# Editing a minibinder against a phage repressor

A phenylalanine on a helix near the N-terminus of this phage repressor sits amid the hydrophobic side chains of a 93-residue minibinder.

Target sequence: MSKASFVASLLTQGQMIEKYKEAGNSMLPILKSNQPVTLEPVTDESDLKINDIVFCKVKGNYYTHLISGVRNKNGHTEYQISNNHKYVNGWIKKKNIFGRVVKIW

Starting binder: MSKEKKLLEEVAKRAKEILDNKDKLSEEEKEKKLEEIFDFIESQGELGKKVFNKLVSEFVKNGYEGKEDNPEVFLMEYLLQDVFGMKFVKKKQ

The predicted pose of the binder on its target:
């Protein structure tokens, strides 16, 4: 359990979170290290698109990264998650996307 | 006092230690100590899972108005808001 998993659980319950911060340079120049963002919960009704910045889990790790691809496979939509330097974290389903950045402070 | 309540009180004590020292700790040290609280909760196995779930449900259910009934939960919420700057905005629809 971690701060990130706690935040993911709050978002899953519908809690919007303002001024969430995450350390790291993987999203430069879009997000600076510890740049405050507002995370809006992602629901089944959310229409996620390429270039949305999402708070998500890929292979056990939490990221605030870009949707860089969308595919449909056997009736299931999958989302490619990448940092802002062309490194691909992987493909995930919507259930592993908890929040969408709707404001950068 | 139940084991769950005792664990929640220990979590609150650790949160209070960060709050009491917020001006003496660097941002990196504060973040590390917060992660240590969650690591501690995880180390408690199933009891830790119950405490984690209670924190989540109480954060979602009753912002400021629940503080008298759940002082340990309130202290954790206050830590995240006052020290870490997060705001928990209720979405009613």

That residue, target Phe6, meets binder helices 2, 3 and 4. Helix 2 also reaches target Met1 and Lys3, while a binder strand pairs with the target strand at Met16 and Glu18.

Every structure and outcome here comes from computation, not from laboratory measurement. Each variant edits the baseline, the best binder so far, and is compared with it.

## E35L

Q: What does E35L do in helix 2?

A: It is predicted to be very damaging. Glu35 hydrogen-bonds to the backbone of target Lys3, which a leucine side chain cannot do. Leu35 lies against target Ser2 instead, and binder Glu31 and Leu34 also lose Lys3.

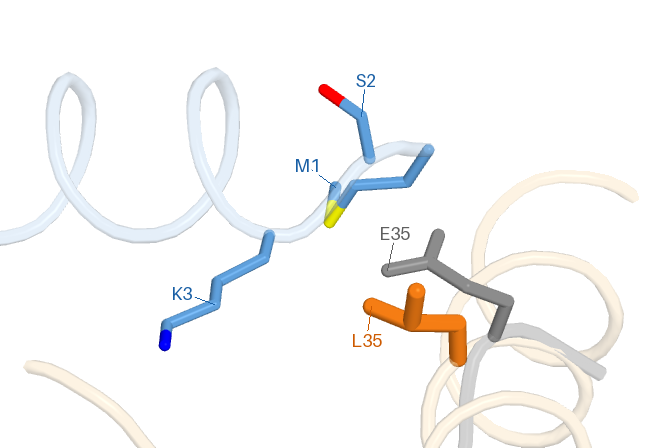
E35L near target Met1, Ser2 and Lys3, with the old binder laid onto the new pose (old side chain gray, new orange, target residues blue). Each close-up shows one of several predicted models, with close polar atoms joined by dashes; some don't hold up in repeat predictions, and the text doesn't count them.

## L34A+F59Y+F84H

Q: How does L34A+F59Y+F84H, spanning helices 2 to 4, fare?

A: The modelled interaction gets much weaker. In the baseline, Leu34 meets target Lys3, Phe59 covers target Phe6 and Leu10, and Phe84 grazes target Lys19 and Lys21. The variant cannot be placed reliably, and no single edit can be blamed.

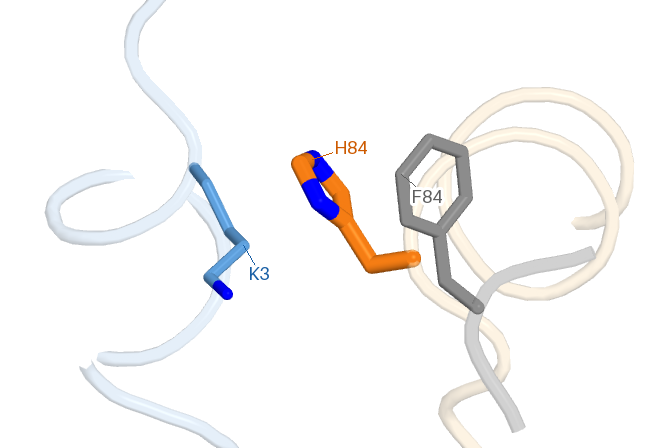
F84H, shown with target Lys3.

## E35Y+F38Y+L80I

Q: What follows from E35Y+F38Y+L80I?

A: The combination is computed to be strongly unfavorable. It alters Glu35, which bonds to target Lys3, along with Phe38 in helix 2 and Leu80 in helix 4, both against target Phe6. No dependable pose emerges to explain the loss.

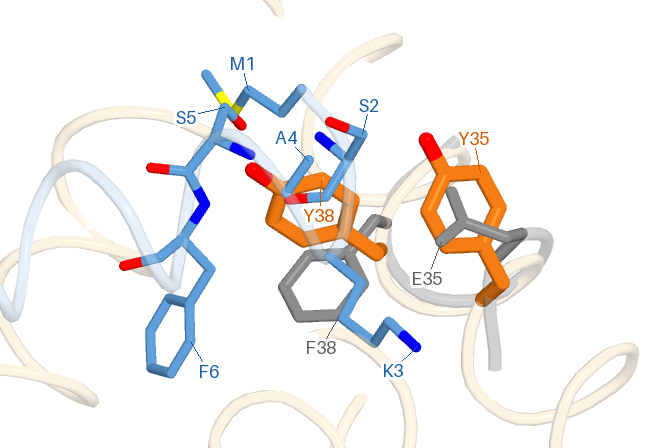
F38Y+E35Y laid onto the earlier pose, beside target Met1 through Phe6.

## F38W+E42M+V56F

Q: How does the interface respond to F38W+E42M+V56F?

A: It is predicted to weaken greatly. Phe38 and Val56 flank target Phe6, and Glu42 bonds to target Met1. Larger rings may crowd Phe6, but the variant's placement is too uncertain to tell.

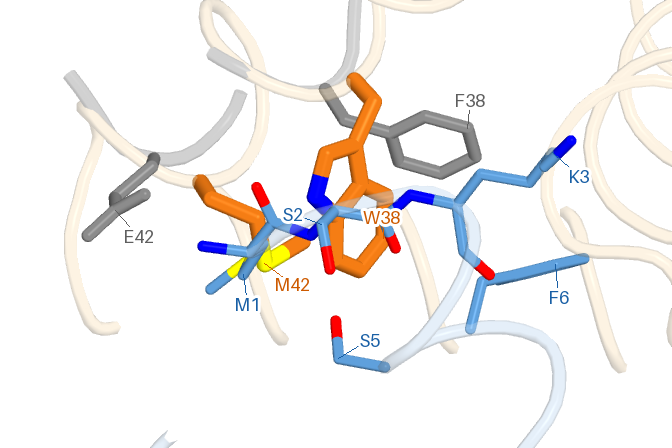
F38W+E42M on the earlier pose, with target Met1, Lys3 and Phe6.

## D39Q

Q: What happens with D39Q in helix 2?

A: It is predicted to be advantageous and becomes the baseline. Both side chains only brush target Met1, so the benefit may be indirect. Binder Phe38 and Ile41 gain contact with Met1, and binder Glu35 with target Ser2, although binder Phe88 loses a backbone hydrogen bond to target Gln15.

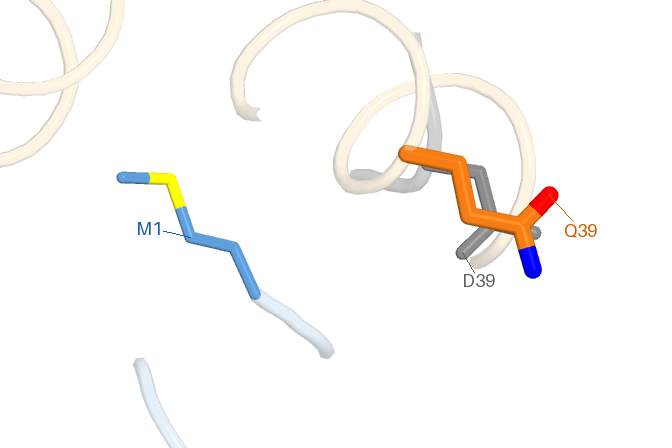
D39Q beside target Met1.

## F52M

Q: What does F52M do in helix 3?

A: The modelled interaction gets far weaker. Phe52 spans target Met1, Ser5 and Phe6, whereas Met52 keeps only Phe6. Binder Phe38 and Ile41 also lose Met1. New contacts, including a salt bridge from binder Lys91 to target Glu40, do not compensate.

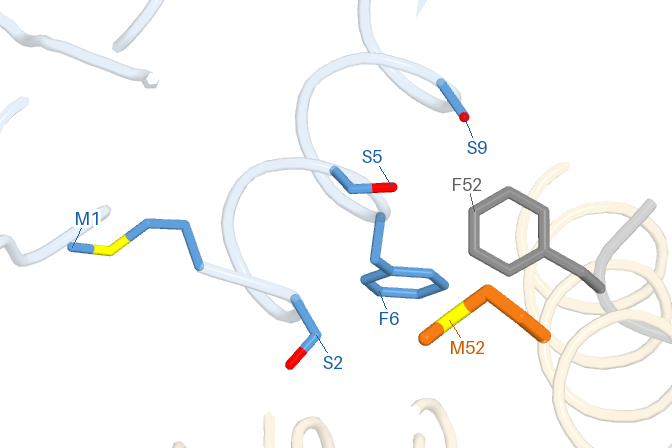
F52M with target Met1, Ser5 and Phe6.

## M86D+F88N+K90M

Q: How does M86D+F88N+K90M, in and around the binder's strand, turn out?

A: It is computed to be highly unfavorable. Met86 nestles among target Lys3, Val7, Ile17 and Tyr20, Phe88 meets target Leu10 and Gln15, and Lys90 skims Gln15. None of the replacements holds a steady contact, the pose shifts, and strand pairing with target Glu18 is lost. Polar side chains probably suit this largely hydrophobic patch poorly.

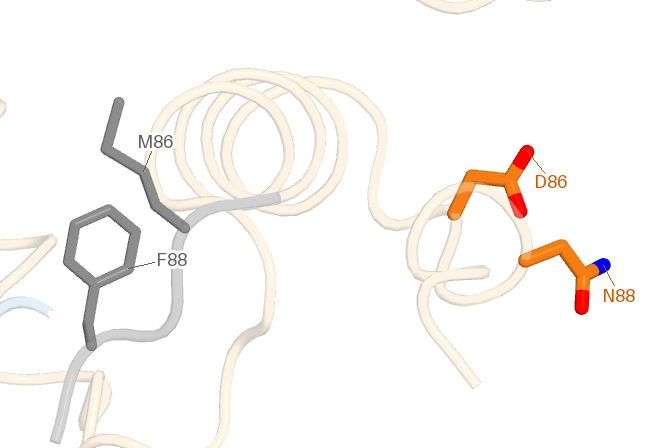
M86D+F88N, with the old binder laid onto the new pose and no target residue close enough to draw.

## E31Q

Q: What comes of E31Q in helix 2?

A: This edit is predicted to be severely damaging. Glu31 forms a salt bridge with target Lys3, and with Gln31 the binder has no reliable placement. Glutamine is similar in size but neutral, suggesting that the charge matters.

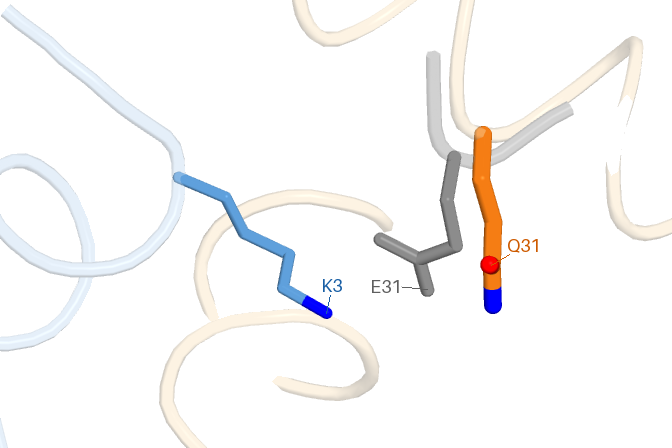
E31Q on the earlier pose, beside target Lys3.

## F52I

Q: How does F52I compare with the baseline?

A: It is computed to be far less favorable. Ile52 keeps target Met1 and Phe6 but misses Ser5, and binder Phe38, Ile41 and Lys49 all lose Met1. Taken with F52M, this suggests that the broad ring helps seat the target's N-terminus.

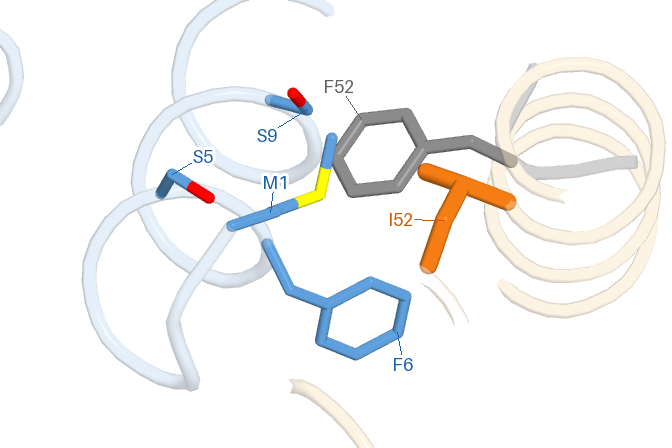
F52I with target Met1, Ser5, Phe6 and Ser9.

## L55V

Q: What is the effect of L55V in helix 3?

A: The modelled interaction gets weaker. Val55 still touches target Phe6. Elsewhere, binder Val56 gains target Leu10 and binder Met86 loses target Ile17. Valine branches close to the backbone and may fit less well here.

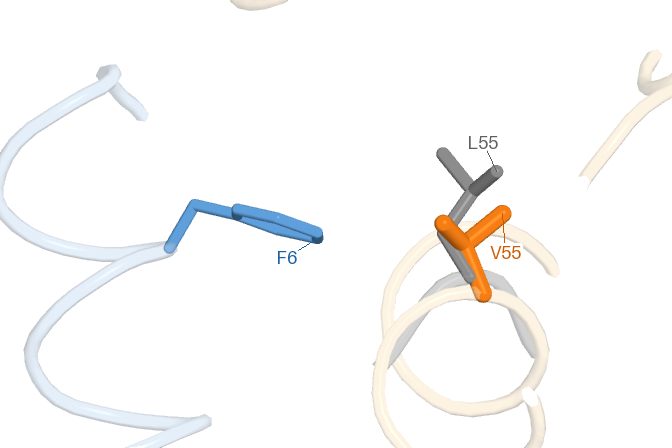
L55V beside target Phe6.

## L55I+F84Y+K90Q

Q: What about L55I+F84Y+K90Q?

A: The set is predicted to be damaging. Ile55 retains target Phe6, Tyr84 gives up a faint contact with target Lys21, and Gln90 still skims target Gln15. Binder Met86 again loses target Ile17. Isoleucine branches like valine, hinting at a shared cause, though the other edits may contribute.

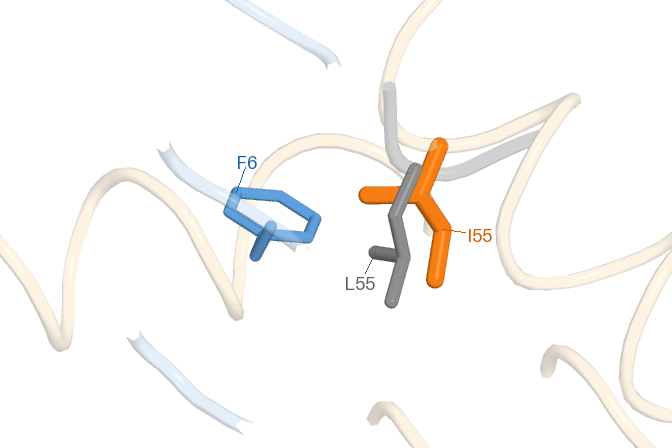
L55I beside target Phe6.

## E42D

Q: How does E42D in helix 2 fare?

A: It is computed to be unfavorable. The shorter Asp42 touches target Met1 and hydrogen-bonds to its backbone just as Glu42 does, so the contacts do not explain the result.

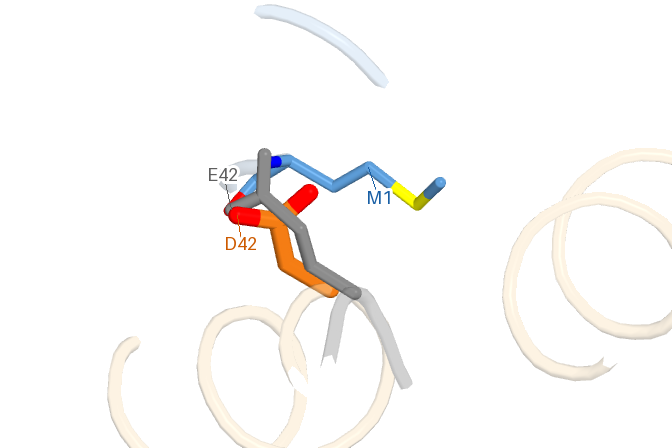
E42D beside target Met1.

## F59I

Q: What does F59I do in helix 3?

A: The modelled interaction gets stronger, and the edit is carried forward. Ile59 keeps the ring's contacts with target Phe6 and Leu10, and binder Val56 now reaches Leu10 too. A smaller hydrophobic side chain may let the helices fit more snugly.

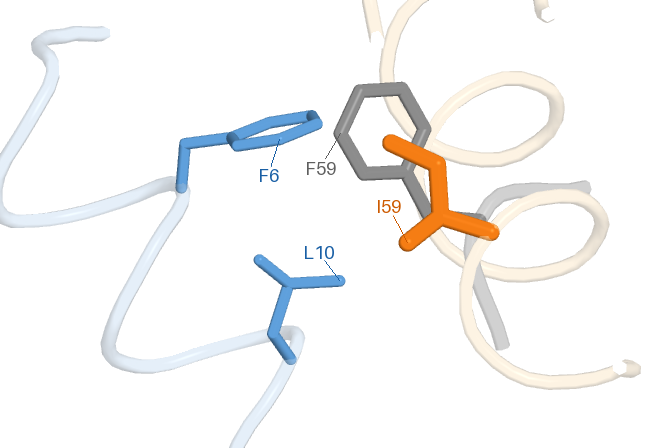
F59I with target Phe6 and Leu10.

## K49Q

Q: What results from K49Q in helix 3?

A: It is predicted to be tolerated, with little change, and is not kept. Lysine and glutamine both rest against target Met1, so the positive charge appears dispensable.

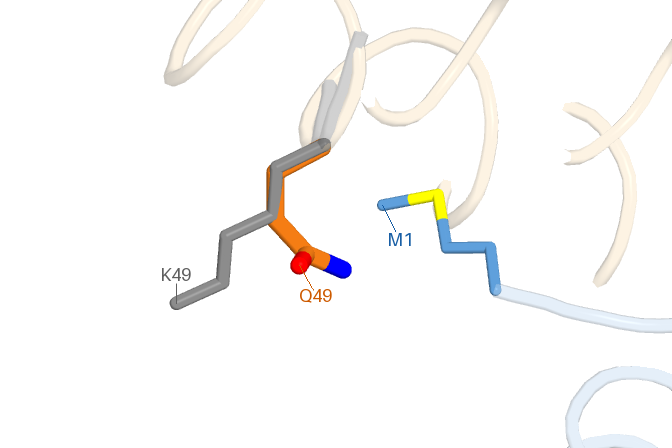
K49Q beside target Met1.

## G63V+Q81E+K87V

Q: How does G63V+Q81E+K87V turn out?

A: It is computed to be favorable, and all three edits join the baseline. In helix 3, Val63 reaches target Gln15, where glycine has no steady contact. Val87 preserves strand pairing with target Glu18 and adds contact with target Lys19. Position 81, in helix 4, stays off the interface.

Binder Tyr64 gains a hydrogen bond to the backbone of target Gly14, while binder Val60 loses target Gln13 and binder Lys90 loses its bond to Gln15. The added packing may explain the gain, but no edit is tested alone.

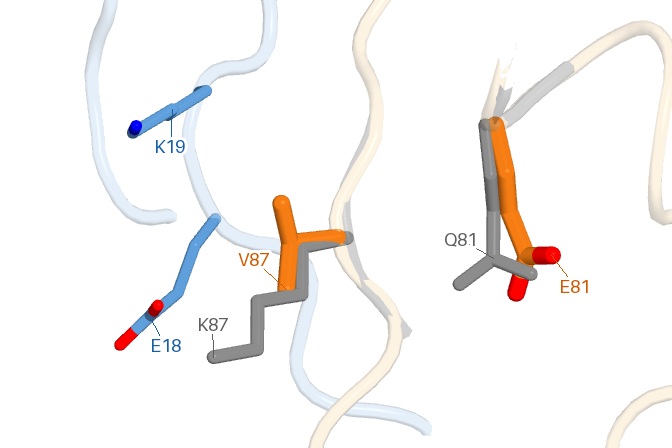
K87V+Q81E with target Glu18 and Lys19.

## E42A

Q: What happens with E42A?

A: The modelled interaction stays about the same, and the baseline keeps Glu42. Ala42 still touches target Met1 but loses the hydrogen bond to its backbone. That bond therefore seems to add little, and the cost of aspartate here remains unexplained.

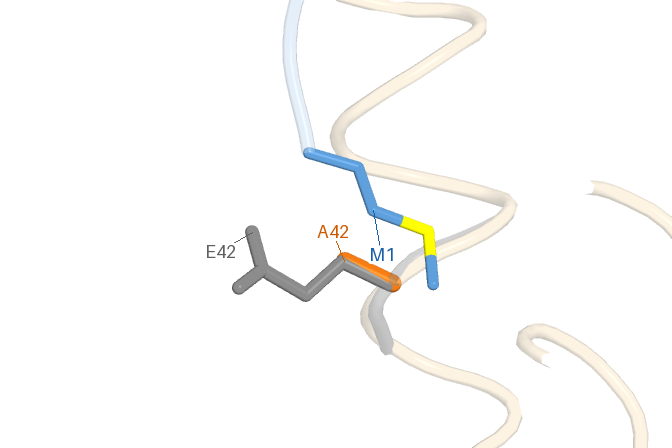
E42A beside target Met1.

## G85E

Q: What does G85E do in the loop before the binder's strand?

A: It is predicted to be very damaging. Gly85 lightly touches target Glu18 and Lys19, and the variant yields no trustworthy pose. The loop may need glycine's flexibility, or the new acid may repel Glu18.

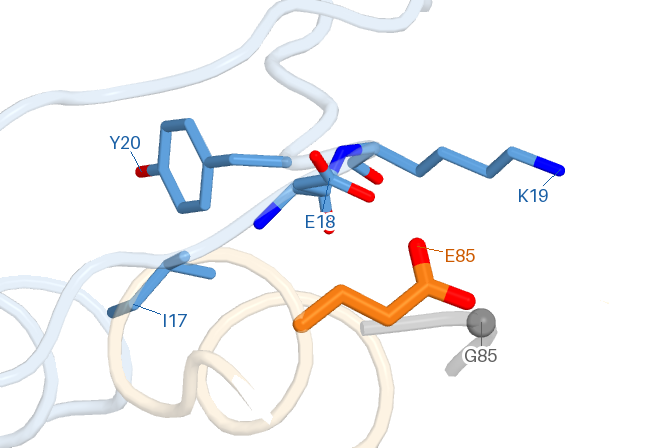
G85E on the earlier pose, near target Ile17 through Tyr20.

## L34D

Q: How does L34D in helix 2 fare?

A: The modelled interaction gets much weaker. Leu34 lies against target Lys3, and with Asp34 the binder's position becomes uncertain. Although an acid might attract lysine, this spot probably needs nonpolar packing, against the lysine's carbon chain or within the binder.

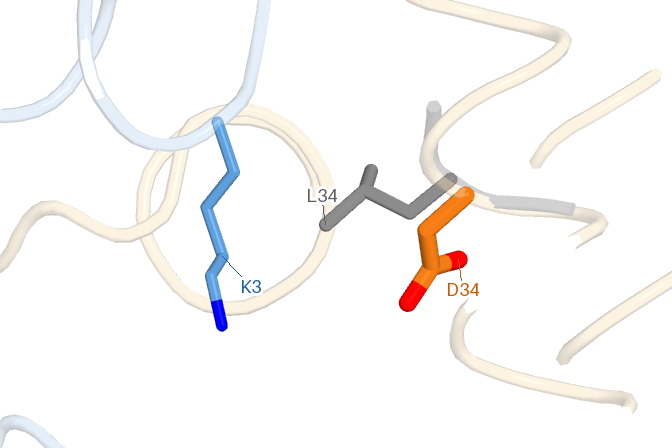
L34D on the earlier pose, beside target Lys3.

## E35R+F38V+I41E

Q: What comes of E35R+F38V+I41E, all in helix 2?

A: The variant is computed to be strongly unfavorable. The original residues together cover target Met1, Ser2, Lys3 and Phe6, and their replacements give no credible pose. Repulsion from Lys3 and lost hydrophobic cover are both plausible causes.

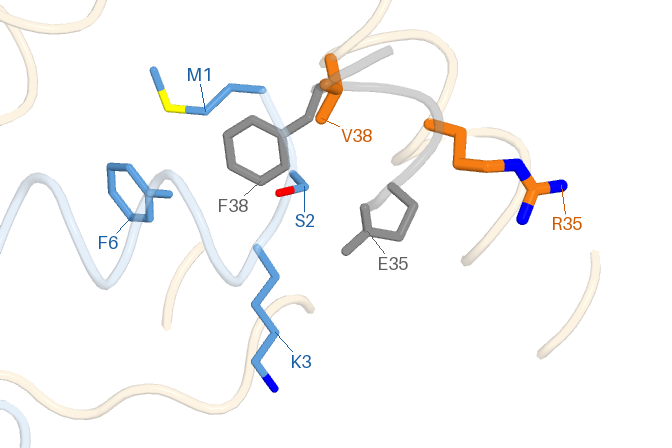
F38V+E35R with target Met1, Ser2, Lys3 and Phe6.

## D39Q+F59I+G63V+Q81E+K87V

The best design carries these five edits, and its predicted interaction is far stronger than that of the starting binder.

Final binder: MSKEKKLLEEVAKRAKEILDNKDKLSEEEKEKKLEEIFQFIESQGELGKKVFNKLVSEIVKNVYEGKEDNPEVFLMEYLLEDVFGMVFVKKKQ

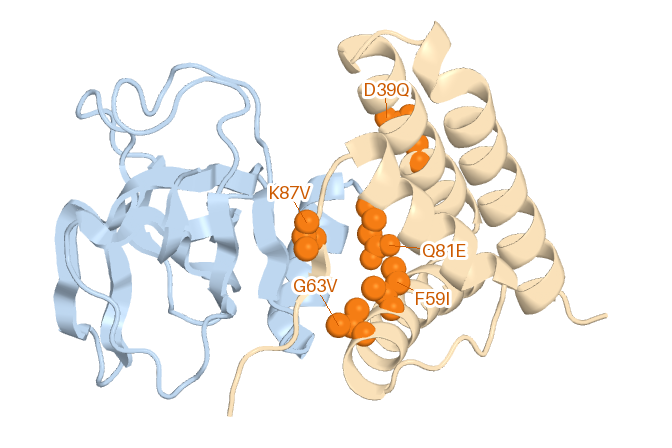
The final complex, with the target pale blue, the binder pale orange and side chains that differ from the start as orange spheres.

The predictions favor a hydrophobic pocket around target Phe6, built from binder Phe38, Phe52, Leu55, Val56, Ile59 and Leu80. Shape matters: they prefer phenylalanine at 52, leucine at 55, and isoleucine over phenylalanine at 59. Around target Lys3, they favor an acid at binder position 31, a nonpolar side chain at 34 and a hydrogen-bonding glutamate at 35. Along the target's strand, they favor backbone pairing through binder positions 87 and 89, supported by hydrophobic Met86 and Phe88 and preceded by Gly85.

Near target Met1, the binder is predicted to tolerate Gln49 or Ala42, though not Asp42. The predictions argue against neutralizing binder Glu31, placing an acid at 34 or 85, or using valine or isoleucine at 55. Replacing binder Phe38 or making 86 and 88 polar also looks risky, though that evidence comes only from combined edits.